Side-chain edits in a minibinder for a bacterial NifU-like protein

The target was a bacterial NifU-like protein, or possibly one domain of it. Its site was formed by helices near the start and in the latter part of the chain, together with adjoining loops, and it mixed hydrophobic side chains with charged and polar ones.

Target sequence: MFDDLRDLYQEVILDHGRKPRNFRRLEDADRHARGDNPLCGDRMELWVKLDGDGHIADAAFQGKGCAISMASASLMTETVRGKSAAEAKELGTKFRELAMTGTCPDCGADLAEEMERLQVLGGVAEYPSRVKCATLAWHTLNAALEGAKEASSE

Starting sequence of the 90-residue minibinder: SYAEMQKRYVKRFKREVEAYAERIATEKLSSKEIEELYEEIKDLVWLIVILIFISKDKELIKEARELRRKAIFLLRILQKMYPIVKAQEQ

Structure prediction before any mutation:
């Protein structure tokens, strides 16, 4: 029915997995955290620079893992640029619901464009073992924003 | 072409959203049918999002976003209908 479009979804995941955005160390970062998923071996480091108002001026990551974890980190770093810490944490909460259930109809109008973009990963809900791959980047971001040094997607 | 494919998908999305809306508005649905419709419309929302993500045609994106909003509204209706219909089946 829409098989060609589902094939294009795979190309989106591969693009962000093979050529992740913001895949670099950030030398002047204000926040830094490491994340790991012990079930599949995904590992990442995340660096965040904050501006004078406490908004995320830059977010960058390095790591190794499955295509879903890499694509999620790539999309996350693009999505949170310009957001406050509170907005970024709210996006992470909404994304966890999306990843677990495949949708977030009650997520409201706030951050609607951000959630629309992230919803491309909603298909992961059909593969519960892969939900942790998708959420690792957001757990790592939350740890970085809270000043913790490590996160695990348990 | 790629552009023609995207236009065909948006037309199909429109037909699907309208068909789901008509069915929800006019049929007496069982709780099982509500569950099945919910899953089908969830899949449709995801497919619409994939098109929005890949498209560079601003007018198609605008139309697809409207269809996404309508499909999500249908999901909310089904969420509210389910416990009422389920209780009536008891």
């Amino acid at each position: 029915m829409f098989d060609d479009l589902r094939d294009l979804y795979q190309e989106v995941i591969l693009d962000h997995g093979r050529k992740p955005r913001n895949f670099r160390r950030l030398e002047d970062a204000d926040r830094h955290a490491r994340g790991d998923n012990p079930l599949c071996g995904d590992r990442m480091e995340l660096w965040v620079k904050l501006d004078g108002d406490g908004h995320i001026a830059d977010a960058a990551f390095q790591g190794k893992g499955c295509a879903i974890s890499m694509a999620s980190a790539s999309l996350m770093t693009e999505t949170v640029r310009g957001k406050s810490a509170a907005e970024a944490k709210e996006l992470g909460t909404k994304f966890r619901e999306l990843a677990m259930t495949g949708t977030c109809p009650d997520c409201g109008a706030d951050l609607a464009e951000e959630m629309e973009r992230l919803q491309v990963l909603g298909g992961v809900a059909e593969y519960p073992s892969r939900v942790k791959c998708a959420t690792l980047a957001w757990h790592t971001l939350n740890a970085a924003l809270e000043g913790a040094k490590e996160a695990s997607s348990e | 072409s790629y552009a023609e494919m995207q236009k065909r998908y948006v037309k199909r999305f429109k037909r699907e959203v309208e068909a789901y809306a008509e069915r929800i508005a006019t049929e007496k649905l069982s709780s099982k049918e509500i569950e099945e419709l919910y899953e089908e419309i969830k899949d449709l929302v995801w497919l619409i999002v994939i098109l929005i993500f890949i498209s560079k045609d601003k007018e198609l994106i605008k139309e697809a976003r409207e269809l996404r909003r309508k499909a999500i509204f249908l999901l909310r209706i089904l969420q509210k209908m389910y416990p009422i219909v389920k209780a009536q089946e008891q």

All structures and binding effects described here were inferred by computation, not observed in experiments.

In the starting model, the binder's second helix lay against target residues including Leu5, Tyr9 and Val120. Its first helix covered target Phe2, and its third reached target Pro105, Glu116 and Gln119. Each step edited the best design so far, called the baseline, and was compared with it.

The first step modified the binder through Ile50Ala, and its predicted affinity fell. Ile50, on the second helix, had rested against target Leu5 and Tyr9, whereas the alanine variant could not be placed reliably on the target. A methyl group was probably too small to fill the space that isoleucine had occupied. The starting design remained the baseline.

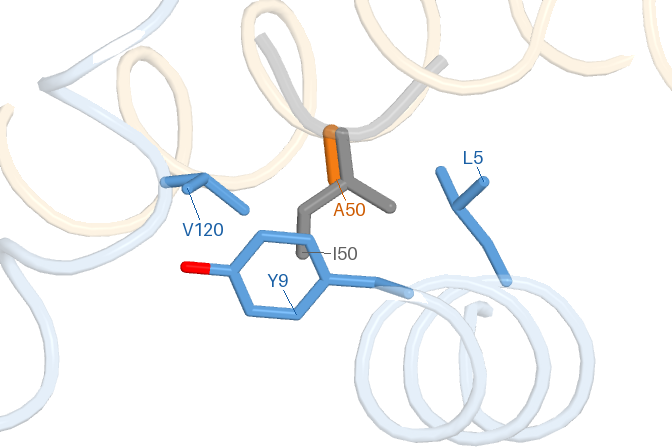
Ile50Ala is shown with target Leu5, Tyr9 and Val120, with the old side chain in gray, the new one in orange and target residues in blue. Only one of the repeated predictions is pictured each time, with dashes for its possible hydrogen bonds; the discussion ignores those that don't recur across predictions.

Phe13Tyr and Leu47Lys together rendered the binder less potent in the prediction. Phe13, on the first helix, had touched target Phe2, while Leu47, on the second, had met target Phe2, Leu5 and Arg6. The variant gave no dependable model of the complex. Both edits brought polarity to a largely hydrophobic patch, and the lysine may also have been repelled by target Arg6, so either could have been responsible. Neither was kept.

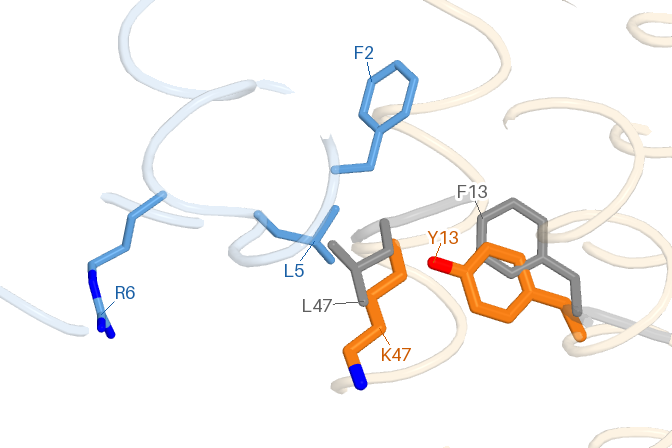
Phe13Tyr and Leu47Lys are shown with target Phe2, Leu5 and Arg6.

The pair Leu44Lys and Leu47Val seemed to diminish computed affinity and was discarded. Leu44, also on the second helix, had only grazed target Phe2, and the variant's position on the target was uncertain. Shortening the more engaged Leu47 was a plausible cause, although its effect could not be separated from that of the new charge.

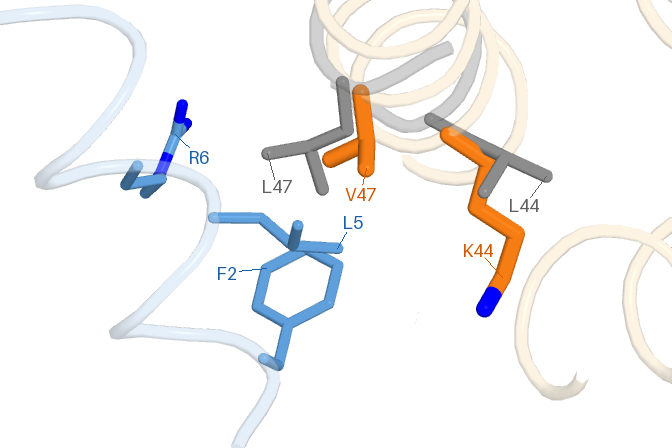
Leu44Lys and Leu47Val are shown with target Phe2, Leu5 and Arg6.

For this binder, Leu47Phe alone was predicted to hinder binding. No trustworthy arrangement replaced the leucine's fit against target Phe2, Leu5 and Arg6. Since phenylalanine is also hydrophobic, the result suggested that size and shape mattered here, with a flat, rigid ring fitting less well than a branched chain. Leucine stayed.

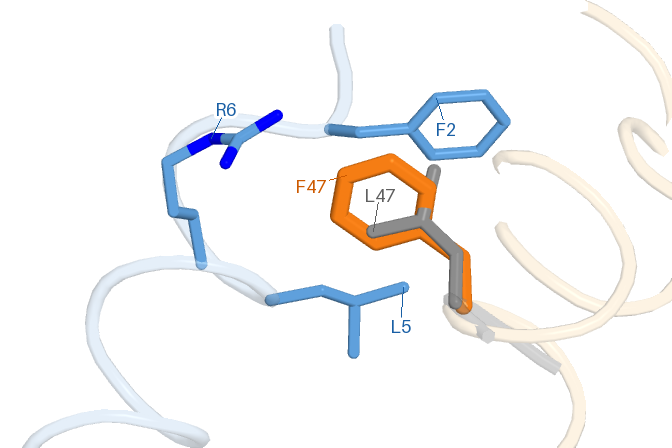
Leu47Phe is shown with target Phe2, Leu5 and Arg6.

With the edit Val49Leu, modelled affinity dropped. Val49, on the second helix, had lain against target Gln119 and Val120, and the leucine variant had no convincing bound structure. The longer side chain may have crowded those residues, and the edit was set aside.

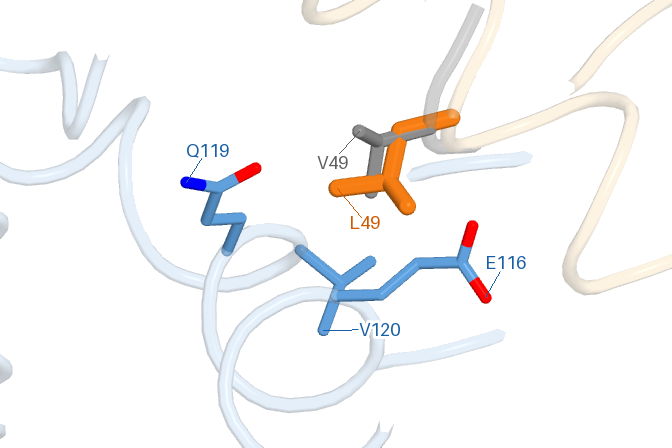
Val49Leu is shown with target Glu116, Gln119 and Val120.

Val49Ser and Gln79Lys together made the binder far more potent in the prediction. Ser49 still met target Gln119 but no longer reached Val120. On the third helix, Gln79 had only brushed target Pro105 and Asp106, whereas Lys79 formed a salt bridge with Asp106, as did binder Arg76. Positive charge beside this acidic loop residue was a reasonable explanation, but a smaller residue at position 49 might also have eased the fit. Neither edit was tested alone, and both entered the new baseline.

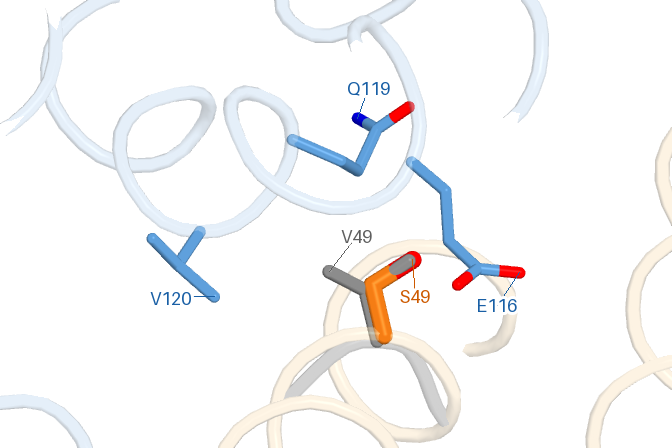
Val49Ser is shown with target Glu116, Gln119 and Val120.

Arg68Tyr appeared to enhance computed affinity greatly. Arg68, on the third helix, had leaned on target Glu116 and hydrogen-bonded to target Gln119. Tyrosine preserved both interactions and also packed against Gln119, probably because its ring offered a broad, rigid surface while still carrying a polar group. Elsewhere, binder Leu75 gained contact with target Pro105, and binder Arg76 lost its salt bridge to target Asp106, a loss the design evidently could afford. Tyr68 joined Ser49 and Lys79 in the baseline.

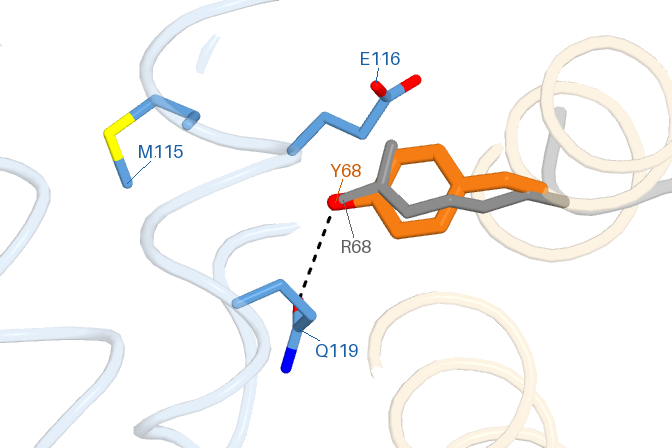
Arg68Tyr is shown with target Met115, Glu116 and Gln119.

On this baseline, Trp46Val was predicted to hinder binding severely. From the second helix, Trp46 had spanned target Tyr9, Val120, Gly122 and Gly123 and hydrogen-bonded to the backbone of Val120. Valine made only glancing contact with target Gly102 and Gln119. Glycines leave the backbone accessible to a large flat ring, and valine presumably failed because it had neither tryptophan's reach nor its side-chain hydrogen-bond donor. Tryptophan was retained.

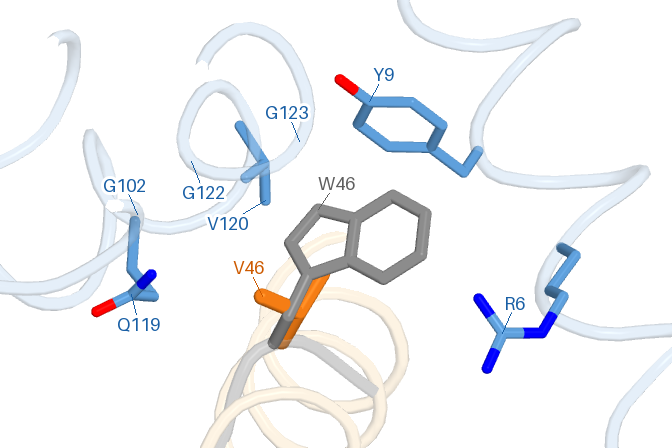
Trp46Val is shown with target Arg6, Tyr9, Gly102, Gln119, Val120, Gly122 and Gly123.

The binder was next modified through Ile50Ala again, now on the updated baseline, and predicted affinity fell steeply. Alanine touched target Leu8 in place of Leu5 and Tyr9, and binder Trp46 lost contact with target Gly122. Isoleucine therefore seemed to supply hydrophobic bulk and perhaps to support the tryptophan one helical turn away. The edit was again rejected.

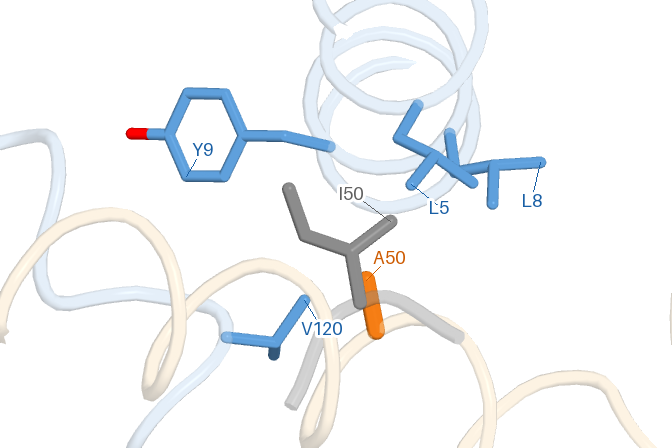
Ile50Ala is shown with target Leu5, Leu8, Tyr9 and Val120.

Combining Leu47Tyr with Ile50Ala left the binder far less potent in the model. Tyr47 met target Phe2, Leu5 and Arg6 as leucine had, while Ala50 kept target Tyr9 but lost Leu5. The salt bridge between binder Asp43 and target Arg6 disappeared, as did the contact between binder Trp46 and target Gly122. The alanine alone had already caused a large loss, so the step showed only that tyrosine did not compensate for it. The baseline stood.

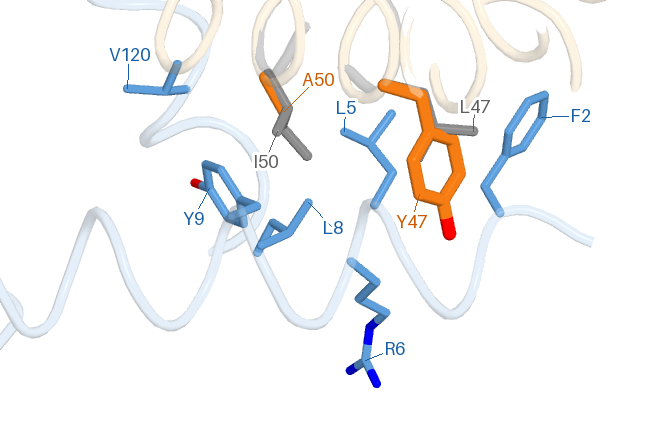
Leu47Tyr and Ile50Ala are shown with target Phe2, Leu5, Arg6, Leu8, Tyr9 and Val120.

Tyr20Phe seemed to leave predicted affinity intact. Neither ring at this first-helix position made lasting contact with the target, which probably explained why removing the hydroxyl mattered so little. The edit was not carried forward.

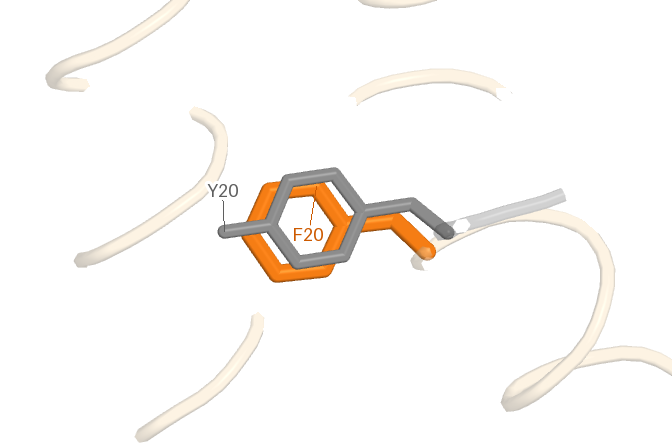
Tyr20Phe is shown with no target residue near enough to be drawn.

Taken together, Val45Leu and Phe53Ile hindered modelled binding. Both lay on the second helix, where position 45 touched target Gln119 before and after. Phe53 had nestled among target Val12, His16, Leu75, Arg117 and Val120, but isoleucine no longer reached His16 or Leu75. Other contacts shifted as well: binder Trp46 exchanged target Gly122 and Gly123 for Arg6, and binder Ile52 left target Glu116, while binder Ser49 and Arg65 gained target Val120 and Glu113, respectively. An underfilled pocket at position 53 was a likely cause, though Val45Leu may have contributed. Both edits were dropped.

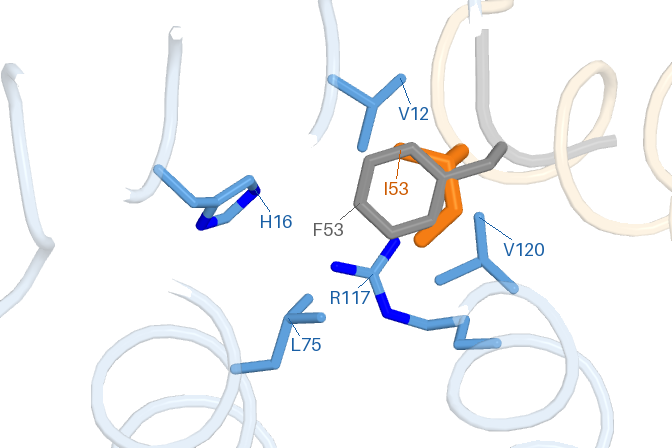
Phe53Ile is shown with target Val12, His16, Leu75, Arg117 and Val120.

After the edit Tyr2Ala, computed affinity held about steady. Tyr2, at the start of the first helix, had merely skimmed target Leu8, and alanine made no persistent contact, although binder Met5 now met target Asp4. The ring apparently contributed little, and the baseline was left as it was.

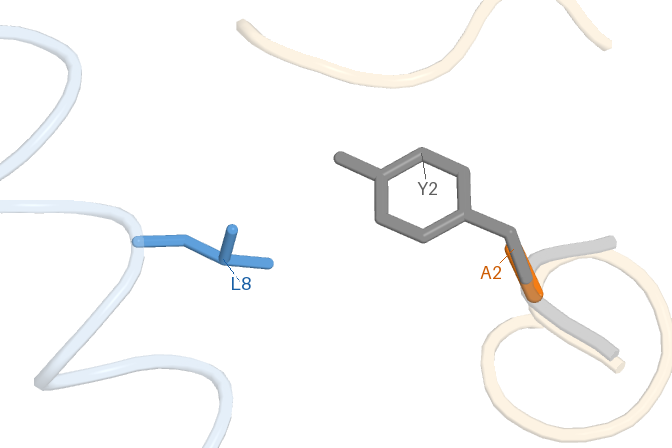
Tyr2Ala is shown with target Leu8.

Tyr2Lys with Trp46Val rendered the binder much less potent by prediction, and the pair was rejected. Lys2 did not settle against the target. Val46 again gave up the tryptophan's packing and backbone hydrogen bond for faint contact with target Gly102 and Gln119. Because Trp46Val had been very costly alone and position 2 had tolerated alanine, the valine probably accounted for most of the loss.

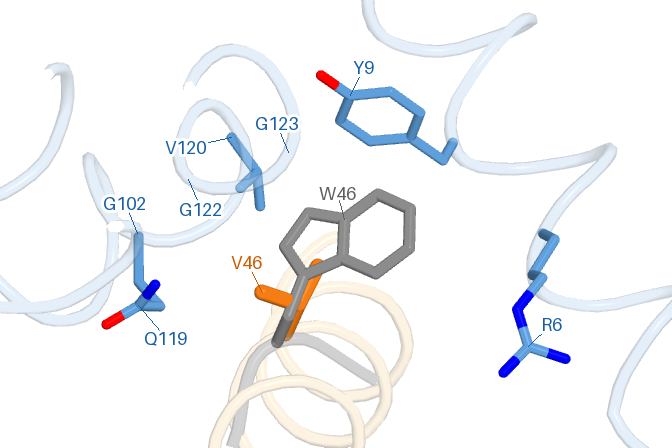
Trp46Val is shown with target Arg6, Tyr9, Gly102, Gln119, Val120, Gly122 and Gly123.

Phe53Asp appeared to diminish modelled affinity sharply. With the ring gone from the pocket lined by target Val12, Leu75 and Val120, the binder could not be positioned with any certainty. Burying a short, charged side chain is costly, and the nearby target Arg117 apparently did not offset that cost. Phenylalanine remained in the baseline.

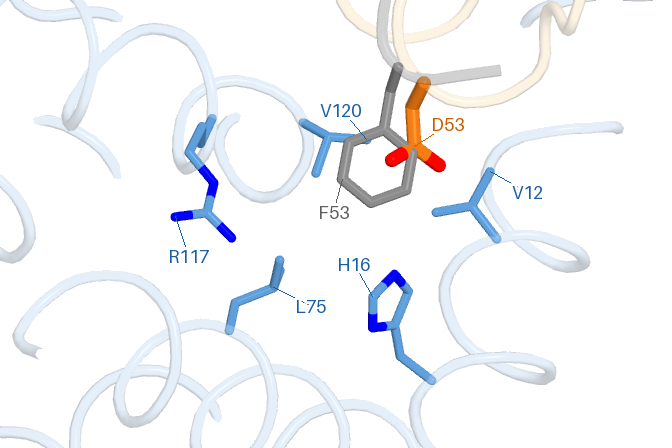
Phe53Asp is shown with target Val12, His16, Leu75, Arg117 and Val120.

For this binder, Leu51Val was computed to hinder binding and was not adopted. Both side chains touched target Leu5 from the second helix. Binder Ile52 lost contact with target Glu116, while binder Arg69 gained a salt bridge to it. These contacts did not clearly explain the result, though valine's shorter reach and lower helix propensity may have played a part.

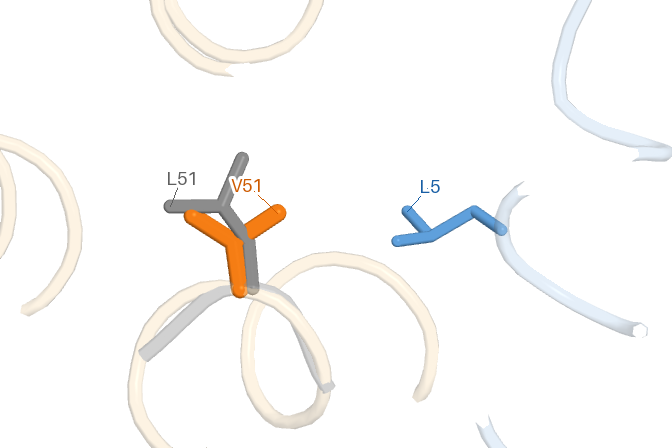
Leu51Val is shown with target Leu5.

When the binder was modified through Asp43Glu, its expected affinity stayed about the same. This second-helix position kept its salt bridge with target Arg6, suggesting that either length of acidic side chain would serve. Binder Tyr9 and Trp46 gained contacts with target Asp4 and Arg6, respectively, while binder Glu39 approached the like charge of target Glu126. Aspartate was retained.

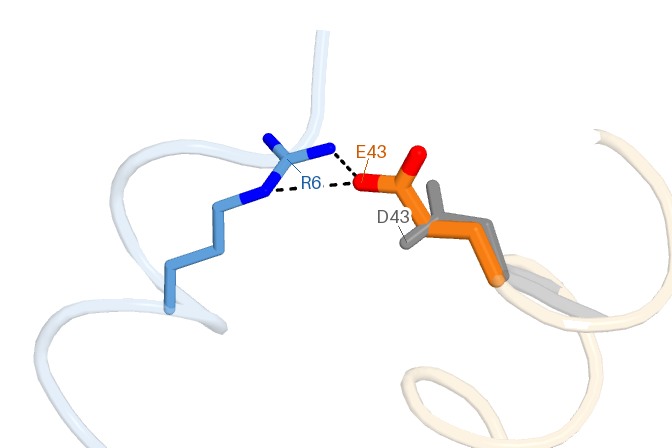
Asp43Glu is shown with target Arg6.

The best design overall carried Val49Ser, Arg68Tyr and Gln79Lys. It was predicted to bind far better than the starting design, and its interface was modelled with confidence.

Final sequence: SYAEMQKRYVKRFKREVEAYAERIATEKLSSKEIEELYEEIKDLVWLISILIFISKDKELIKEARELYRKAIFLLRILKKMYPIVKAQEQ

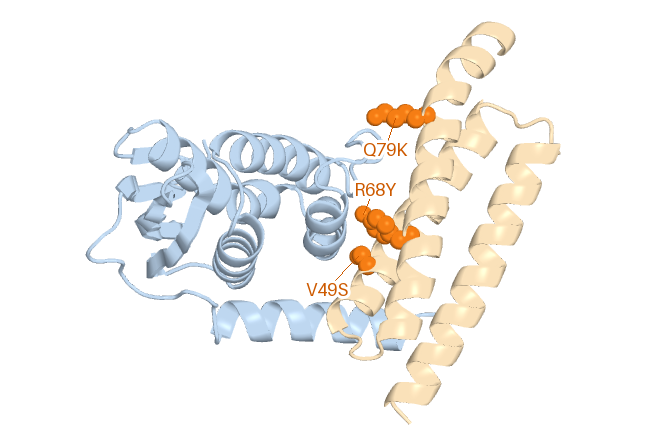
The whole final complex is shown with the target in pale blue, the binder in pale orange and the side chains that differ from the start as orange spheres.

Against this target, the predictions favored a hydrophobic core on the binder's second helix. It comprised tryptophan at 46 to cover the target's glycines and bond to the Val120 backbone, phenylalanine at 53 to fill the pocket around target Val12 and Leu75, and isoleucine at 50 with leucines at 47 and 51 to enclose target Leu5. Around that core they favored tyrosine at 68 against target Glu116 and Gln119 and, as a pair, a small serine at 49 and a lysine at 79 facing target Asp106. Either acidic residue at 43 suited target Arg6, and single edits at 2 and 20 made little difference. The predictions argued against shrinking the side chains at 46, 50 or 51, placing a short acid at 53, and adding bulk at 47 or 49, even when the replacement was hydrophobic.